The target is the omega-amidase YafV from Bacteroidales, or possibly one domain of it: MKIALVQSPLAWGELQENLQNFDKKMAECEDCDVILLPEMFTSGCMMIKKSAEVAFAAKESVANAYPVVEEKMLAWAKRQHALVMGSTVYRENGKYYNRLIAAFPEGNCRYYDKRHCFRMGGENEHFTPGDRQLTFEFRGVKIAAFICYDLRFPVWCRNTQNYDLAVFVANWPESRREVWKTLLKARAIENQAFVAGVNCVGEDDNGLTYSGDSMVADARGREVGSTSPGNEAIIRVELDIEKLRQFRKKFPVLDDRDDFLFREK

The starting binder is a 117-residue nanobody (VHH): EVQLVESGGGLVQPGGSLRLSCVGSGRIDSFAFMGWYRQAPGQEPEFLARILSSGILFYADSVKGRFTISRDLAKSTVYLQMDYLKPEDTAVYYCNALDEGSHEKAWGQGTQVTVSS

Co-folded model of the target and the binder:
């Protein structure tokens, strides 16, 4: 399976500029099965700290455009003959979600709402945590989808469904880049899976910096693809799923995993 | 609130044809997309076809070449033309839409299609 990680700057709070940017980058993702975009590729997520009024207006604007975003991702998926994944603001019944859209080239969508919402300094608006895991099969590969802060929560990410690839779309600050890099490798090792993490680069409106550090880690914790820090990049990685499955046969660590249930809320 | 109503289901022999209709309560040109799903008893819903507001068409592999999605904006209607029907096409057929204005997804109540000799 060939995957592309689109490490890009974001135009913070600027939906149309972001859509134009990713439309251009999408065309560069030829001969890929899966294309990964950063968390909140439509606007970025750290706008909440600027001012409550500005953050609310930006969140509302992106939420109102959700149908346009989903339509655009489907058009990209068809054009590129690839699964396209990224997150945006979703609103339902007065609640806001950080929603990952998995847009299939066949025209279906799957969704994942971020489980672990990173607390922001905003006074009135919080994203609602999702309550469902997403795992699906695409072109013979089992894929699980997660968002940014979910990476810190190994119980939620635990490979109970035998996924071959875990995806993390993120806006992960440079100040915590070593945590990002370490946890991506840890999730790959403990879950005996490929882990792909796609991050943004640049500076947000609050002055936080993002170095990207997008990577794919294998089940031994080796970086089988990575970006240069701080740089805009599109990296392509070919995943050897057969080699992963042979490794699981030799070291059947997943057969020894604990069974558990999440408490109902 | 967007409401969708399916019609055109019924009993048909193998190899036959049906045309399903889905009428929206508002103008369907405000929808990002409209689509068709089906569900057999005890099964998960299966994606069949979708039309984007731009006119881009999608078909599931299971129905490609046999089913055709189309729309009539003046009648606020989306259609599913089903040809060369097989017994395995027996299911309840649902339309859905995503409204650009409210970003709400809407589903119809469904229409039964039975393919049997």
């Amino acid at each position: 399976m060939k995957i592309a990680l689109v490490q890009s700057p974001l135009a913070w709070g600027e939906l149309q500029e972001n859509l134009q940017n990713f439309d251009k980058k999408m065309a560069e993702c030829e001969d890929c099965d899966v294309i990964l975009l950063p968390e909140m590729f439509t606007s970025g997520c750290m706008m909440i700290k600027k001012s409550a009024e500005v953050a609310f207006a930006a969140k509302e604007s992106v939420a109102n455009a959700y149908p346009v975003v989903e339509e655009k991702m489907l058009a990209w998926a068809k054009r590129q003959h690839a699964l396209v994944m990224g997150s945006t603001v979703y609103r339902e019944n007065g609640k806001y979600y950080n929603r990952l859209i998995a847009a299939f080239p066949e025209g279906n969508c799957r969704y994942y709402d971020k489980r672990h919402c990173f607390r922001m300094g905003g006074e009135n608006e919080h994203f609602t945590p999702g309550d469902r895991q997403l795992t699906f099969e695409f072109r013979g590969v089992k894929i699980a989808a997660f968002i940014c802060y979910d990476l810190r929560f190994p119980v939620w990410c635990r490979n109970t469904q035998n996924y071959d690839l875990a995806v993390f779309v993120a806006n992960w600050p440079e100040s915590r880049r070593e945590v990002w890099k370490t946890l991506l490798k840890a999730r790959a090792i403990e879950n005996q899976a490929f882990v792909a993490g796609v991050n943004c680069v640049g500076e947000d409106d609050n002055g936080l910096t993002y170095s990207g550090d997008s990577m794919v880690a294998d089940a031994r914790g080796r970086e089988v693809g990575s970006t240069s820090p701080g740089n805009e990049a599109i990296i392509r990685v070919e995943l050897d799923i057969e080699k992963l499955r042979q490794f699981r046969k030799k070291f059947p660590v997943l057969d020894d995993r604990d069974d558990f249930l999440f408490r109902e809320k | 609130e967007v409401q969708l109503v399916e019609s055109g289901g019924g009993l048909v022999q193998p190899g036959g044809s049906l045309r399903l209709s889905c009428v929206g309560s508002g103008r369907i040109d405000s929808f990002a997309f409209m689509g068709w799903y089906r569900q057999a008893p005890g099964q998960e819903p299966e994606f069949l076809a979708r039309i984007l507001s731009s006119g881009i068409l999608f078909y599931a592999d299971s129905v490609k070449g046999r089913f055709t999605i189309s729309r009539d904006l003046a009648k606020s209607t989306v259609y599913l033309q089903m040809d060369y029907l097989k017994p395995e096409d027996t299911a309840v057929y649902y339309c859905n839409a995503l409204d650009e204005g409210s970003h709400e997804k809407a589903w119809g109540q469904g229409t039964q299609v039975t393919v049997s000799s």

Numbering is sequential along each chain, with no antibody scheme applied. The site of interest on the target covers a helical stretch between A63 and K78, the strand residues Y90, R91 and E92, and a segment from F104 to Y111 that turns through a loop at P105 and E106.

Every structure and binding outcome here is a computed prediction, with no experimental measurement behind it. Each mutant is compared with the baseline, the best design up to that point. The first baseline is the starting nanobody, which has no reliably modelled position on the target.

## Mutant 1: positions 50 and 58

R50V and F58Y, both in CDR2, are disfavored by the calculation. They remove a positive charge and add a hydroxyl to an aromatic ring. Neither the baseline nor the mutant docks convincingly, so contacts cannot explain the difference. Both mutations are dropped.

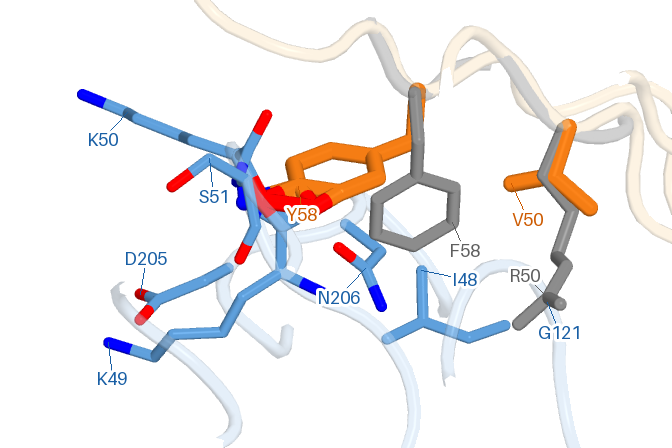
R50V and F58Y, with the old binder laid onto the new pose, showing old side chains in gray, new ones in orange and target residues, including K49, K50 and D205, in blue. These views use one predicted model apiece and draw its polar contacts as dashes; the text counts only contacts that most of the models share.

## Mutant 2: positions 52 and 54

With L52I and S54A, also in CDR2, predicted binding is reduced. The first moves a side-chain branch closer to the backbone, and the second removes a hydroxyl. The placement remains too uncertain to interpret, and the starting sequence stays as the baseline.

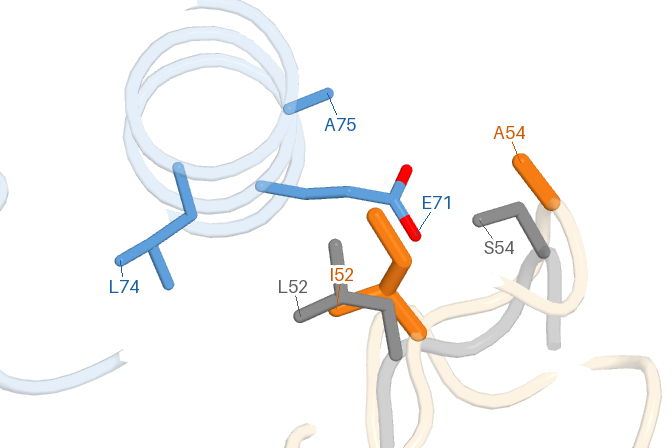
L52I and S54A, with target E71, L74 and A75.

## Mutant 3: positions 104 and 105

E104P and K105R in CDR3 are predicted to stabilize the complex greatly. The binder now takes up a defined position. P104 rests against target E92, while R105 forms a salt bridge with target E70 and a hydrogen bond to target Y111.

Proline removes a negative charge near an acidic part of the target and may stiffen the loop. Arginine keeps lysine's charge but can donate hydrogen bonds in more directions. Either could contribute, and the pair is carried forward as the new baseline.

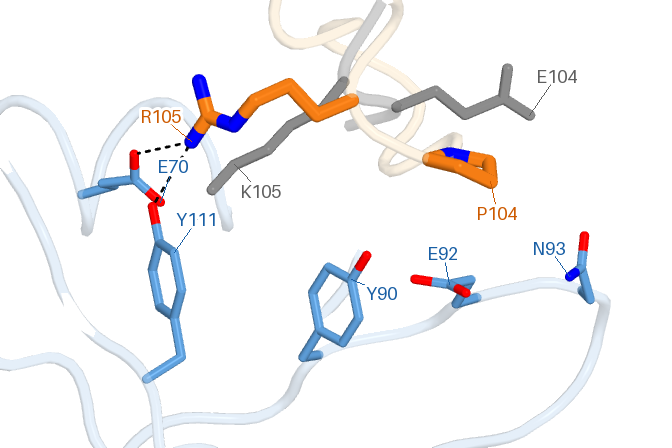
E104P and K105R, with target E70, E92 and Y111.

## Mutant 4: positions 33 and 99

F33Y in CDR1 and D99A in CDR3 make predicted binding much stronger. F33 lies against target E70 and E71. Y33 keeps the E70 contact, adds a hydrogen bond to it, and lies against target L74 in place of E71. A99, like the aspartate before it, only grazes target P67, but it takes a negative charge away from a helix that carries glutamates.

The interface also rearranges. Binder L52 gains contact with target A75, and binder L98 shifts from target Y66 to E70. Binder R105 loses its bonds to target E70 and Y111, so the salt bridge appears dispensable. The new hydroxyl and the lost charge are both plausible causes of the gain, and both mutations join the baseline.

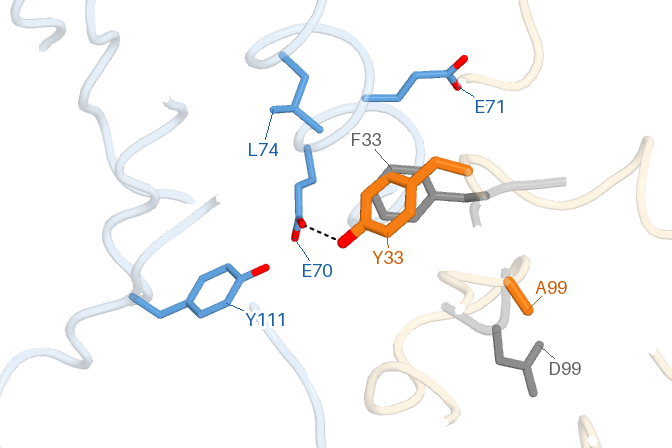
F33Y and D99A, with target E70, E71 and L74.

## Mutant 5: positions 100, 101 and 103

With E100F, G101S and H103S in CDR3, the nanobody is predicted to bind more tightly. E100 only brushes target P67, whereas F100 packs against target V68, giving a nonpolar residue a nonpolar partner. H103 has marginal contact with target Y90 and R91, while the smaller S103 nestles against target Y66 and Y90.

S101 makes no lasting contact, where glycine skims target N64 and P67. In the framework, binder Y37 gains packing against target N108. A closer fit of CDR3 may account for the improvement, and all three mutations are kept.

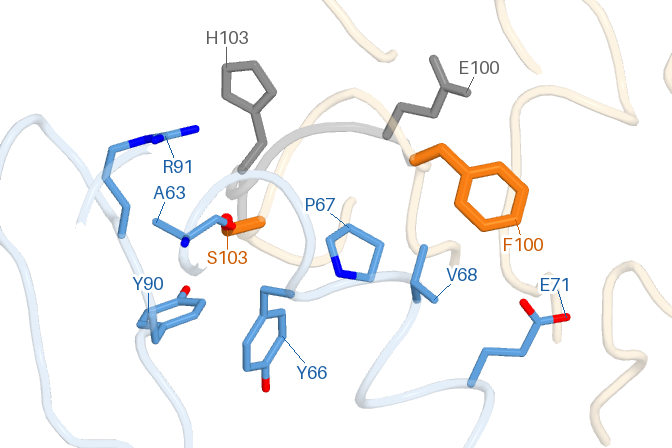
E100F and H103S, with target Y66, P67, V68 and Y90.

## Mutant 6: positions 32 and 52

A32K in CDR1 and L52M in CDR2 are strongly disfavored by the calculation. In the baseline, A32 sits against target P67 and E71, and L52 covers target E71, L74 and A75. The mutant has no dependable placement at all.

A lysine near E71 might seem attractive, but a space that fits alanine may have no room for it. Flexible methionine may also match the helix less well than leucine. The two effects cannot be separated, and the baseline stands.

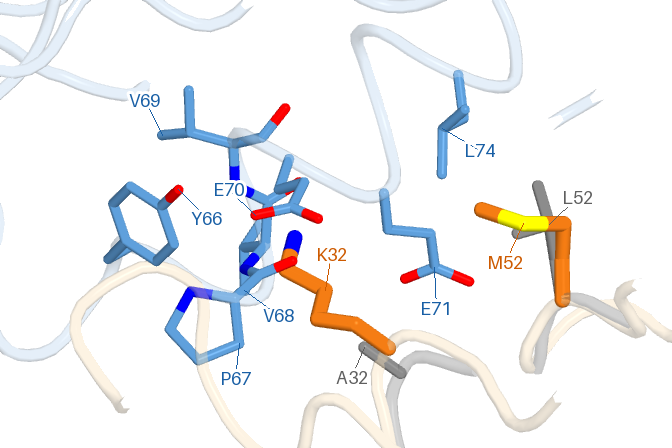
A32K and L52M, with the mutant laid onto the baseline's pose beside target P67, E71 and L74.

## Mutant 7: positions 57 and 98

L57I in CDR2 and L98I in CDR3 leave predicted binding far weaker. Binder position 57 keeps its backbone hydrogen bond to target K78. L98 lies against target P67 and E70, whereas I98 trades E70 for Y66.

Isoleucine branches nearer the backbone, which could alter both packing and loop shape, but these modest contact changes do not fully explain so large a loss. Both leucines stay.

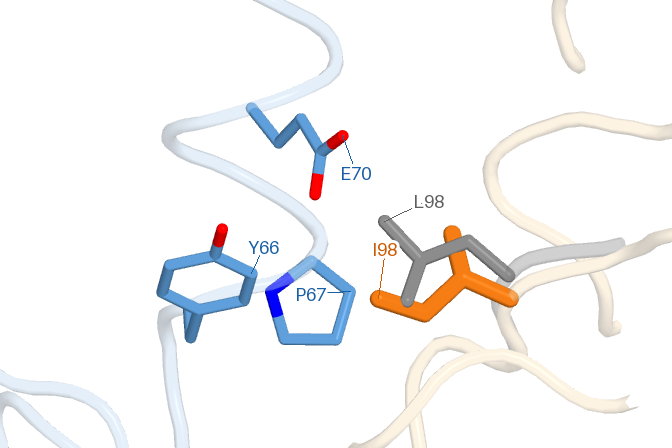
L98I, with target Y66, P67 and E70.

## Mutant 8: positions 58 and 100

F58W and F100R are predicted to destabilize the complex substantially. F58 bridges the target's helix and loop, touching L74, K78, P105, E106 and G107. W58 keeps most of these contacts but replaces packing against P105 with a hydrogen bond to its backbone. R100 gives up target V68 for a salt bridge with target E71.

The new polar bonds apparently fail to repay the lost packing, perhaps because they must compete with water. Neither mutation is kept.

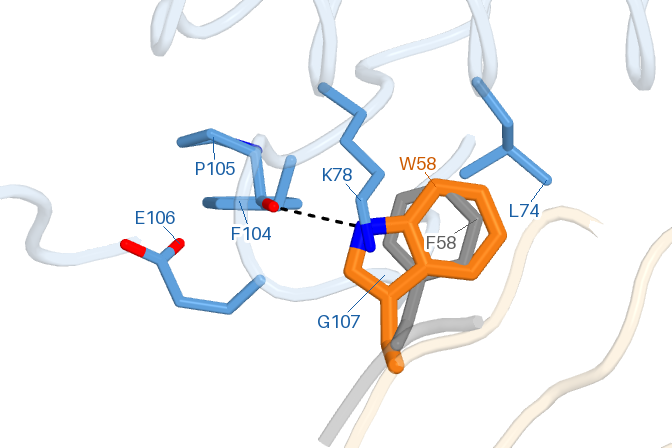
F58W, with target L74, K78, P105, E106 and G107.

## Mutant 9: positions 52, 58 and 98

With L52H, F58L and L98Y, predicted binding is sharply reduced. The binder no longer settles into a credible position. The original residues all pack against the target helix, L52 around L74 and A75, F58 at L74 and K78, and L98 at P67 and E70. Changing their shape or polarity together probably removes too much of the fit, although no single cause can be identified. The baseline is retained.

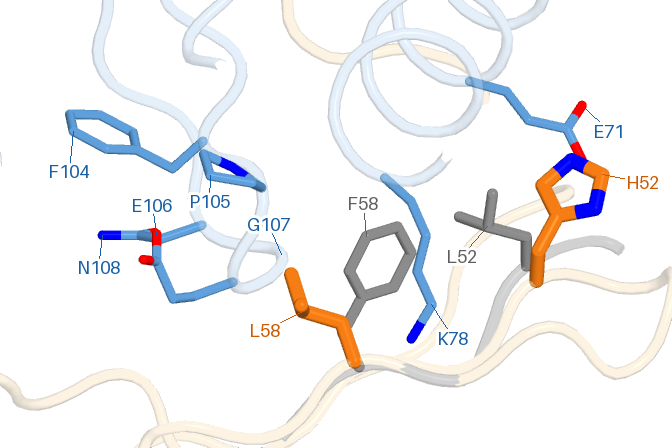
L52H and F58L, with the mutant laid onto the baseline's pose beside target E71, K78 and P105 to N108.

## Mutant 10: positions 53 and 58

For S53T with F58Y in CDR2, the calculation predicts much weaker binding. S53 hydrogen-bonds to target E71 through both its backbone and its side chain. T53 loses these bonds and scarcely reaches E71, possibly because its extra methyl group prevents a close approach.

Y58 adds hydrogen bonds to the backbone of target L74 and A75 but loses contact with target P105. Again, new hydrogen bonds do not rescue the mutant, and it is set aside.

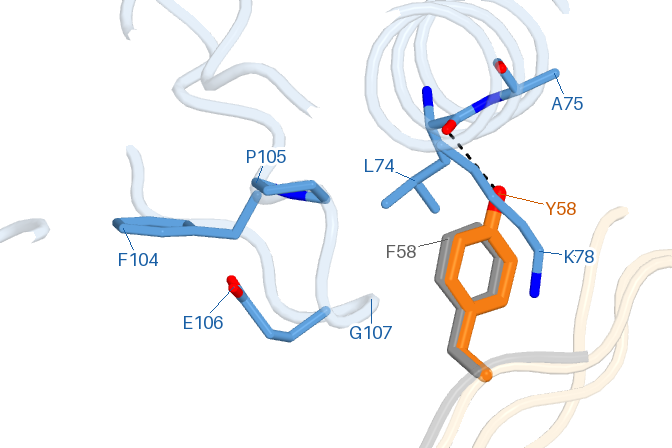
F58Y, with target L74, A75, K78 and P105.

## Mutant 11: positions 98, 100 and 105

L98Y, F100V and R105L in CDR3 give a large drop in predicted binding. Y98 keeps target P67 and E70 and adds Y66, but the shorter V100 only skims target N64, P67 and V68. In this baseline R105 again hydrogen-bonds to target Y111 and lies against it, whereas L105 has no lasting partner.

Binder Y37 also loses its packing against target N108, and binder P104 leaves target E92. The losses suggest a loosening that spreads beyond the mutated residues. None of the mutations is carried forward.

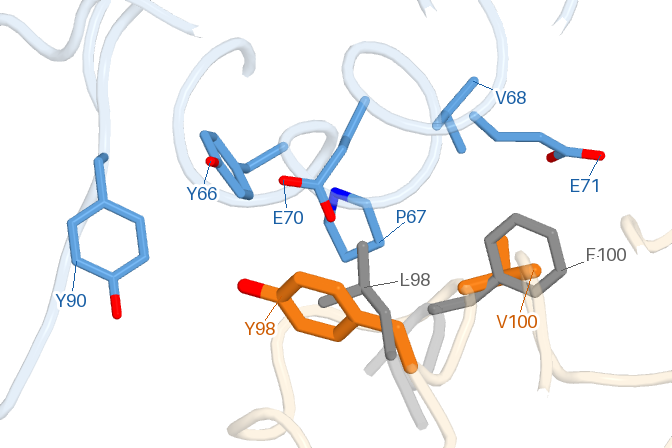
L98Y and F100V, with target Y66, P67, V68 and E70.

## Mutant 12: positions 58 and 100

F58Y with F100Q is disfavored by the calculation. Y58 again exchanges target P105 for bonds to the backbone of L74 and A75. Q100 makes only glancing contacts where F100 packs against target V68. Binder L52 loses target A75, and binder D61 comes close to the like-charged target E106.

The loss is smaller than in mutant 10, which shares F58Y, suggesting that S53T costs more than F100Q. The baseline does not change.

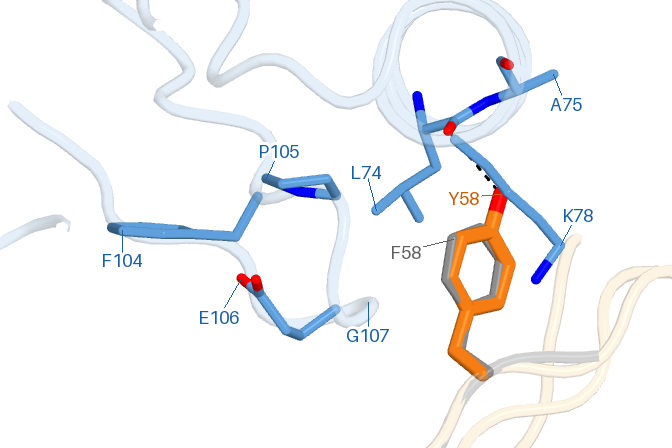
F58Y, with target L74, A75, P105 and E106.

## Mutant 13: positions 100 and 103

With F100E and S103W, the binder is predicted to bind more weakly. The restored glutamate leaves target V68 and only brushes N64 and P67. Despite its size, W103 makes just slight contact with target Y90 and R91, losing serine's fit against Y66 and Y90. Binder R105 also stops packing against target Y111.

Tryptophan resembles the original histidine here, which suggests that a ring does not fit where serine does. F100 and S103 remain.

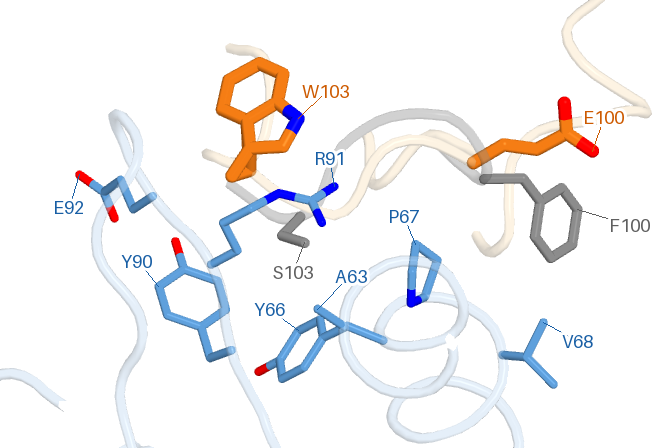
F100E and S103W, with target Y66, V68, Y90 and R91.

## Mutant 14: positions 50 and 98

R50Q and L98N are predicted to destabilize the complex markedly. Q50 preserves arginine's hydrogen bond to the backbone of target G107, though without the charge. The polar N98 keeps target P67 but loses E70.

Packing is also lost between binder Y33 and target L74, binder Y37 and target N108, and binder S103 and target Y90. Binder R105 regains its salt bridge with target E70, which seems too little to compensate. Both mutations are discarded.

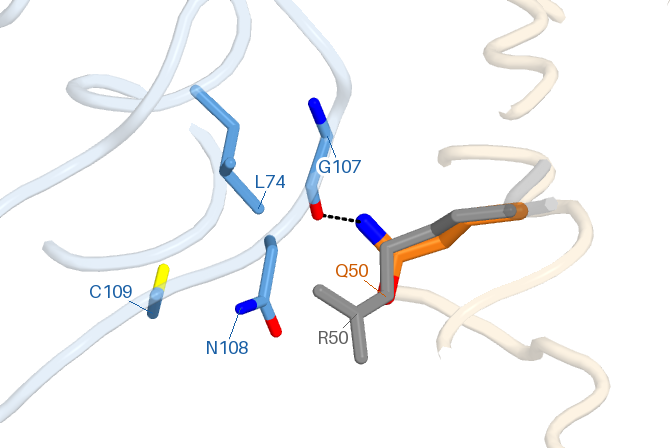
R50Q, with target G107, N108 and C109.

## Mutant 15: positions 98 and 104

L98Y with P104T makes predicted binding considerably weaker. Locally little is lost, since Y98 touches target Y66, P67 and E70, and T104 still rests against target E92. Farther away, binder A32 loses target E71, while binder Y37 and S103 lose their packing against target N108 and Y90, respectively.

The Y37 contact also disappears in mutant 11, which shares L98Y. The larger ring may nudge the binder out of position, though it is never tested alone. The baseline holds.

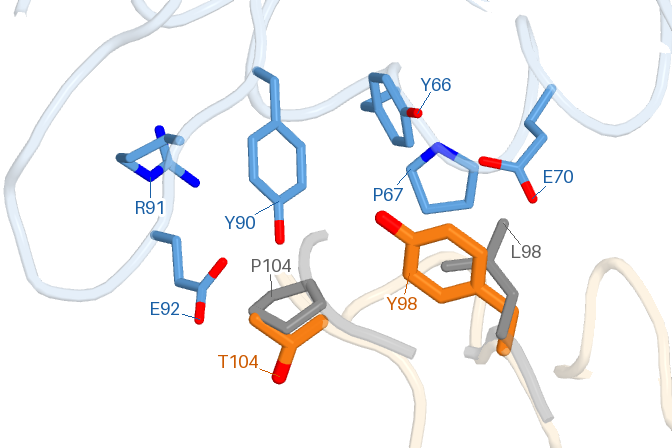
L98Y and P104T, with target Y66, P67, E70 and E92.

## Mutant 16: positions 31, 100 and 104

With F31Y, F100Y and P104E, predicted binding is essentially unchanged. Neither residue at binder position 31 has a steady target contact. Y100 keeps target V68 and adds packing and a hydrogen bond to target E71, while binder L52 loses its packing there and binder S53 its backbone bond. E104 still touches target E92 but puts like charges close together.

Gains and losses may cancel. The result suggests that position 100 accepts another aromatic ring and that proline is not essential at 104. With no clear gain, the baseline is kept.

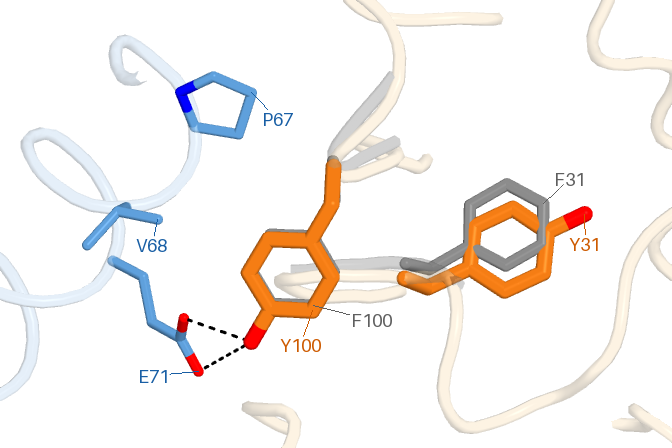
F31Y and F100Y, with target P67, V68 and E71.

## The resulting design

The best design is mutant 5, which carries F33Y, D99A, E100F, G101S, H103S, E104P and K105R. Its modelled interface is confident, and its predicted binding is far stronger than that of the starting nanobody.

Its sequence is: EVQLVESGGGLVQPGGSLRLSCVGSGRIDSFAYMGWYRQAPGQEPEFLARILSSGILFYADSVKGRFTISRDLAKSTVYLQMDYLKPEDTAVYYCNALAFSSSPRAWGQGTQVTVSS

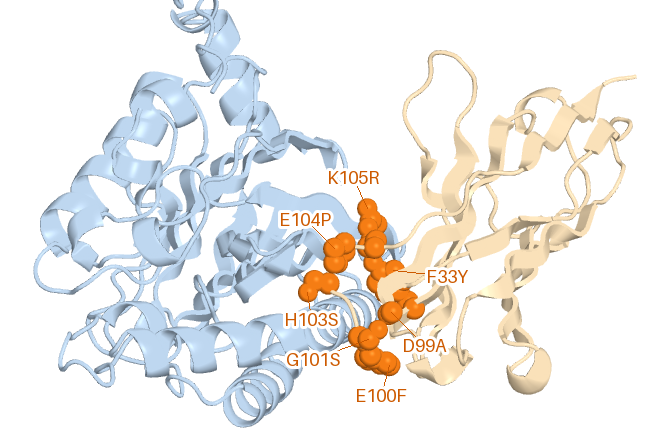
The whole final complex, with the target in pale blue, the binder in pale orange and the side chains that differ from the start as orange spheres.

## What the predictions favor on this target

Mutations were always tested in groups, so each preference is an inference. Along the target helix from P67 to K78, the predictions favor closely fitted packing: a small residue at binder position 32, leucines at 52 and 98, and an aromatic ring at 100 over target V68. Every mutant that replaces L52 or L98 is disfavored. The helix's glutamates suit neutral hydrogen-bond donors, with binder Y33 meeting target E70 and binder S53 meeting target E71.

Where the helix meets the target loop, the predictions favor phenylalanine at binder position 58, with I56 and the backbone of L57 engaging target K78. Binder F47, R50 and Y37 hold the target segment from E106 to N108. In CDR3, a small residue at 103 suits target Y66 and Y90, and arginine at 105 suits target Y111. Positions 31 and 104 appear more tolerant.

The predictions argue against added bulk at 32, 53, 98 and 103, and probably against acidic residues at 99 and 100. Above all, they discourage trading established packing for an extra hydrogen bond or salt bridge.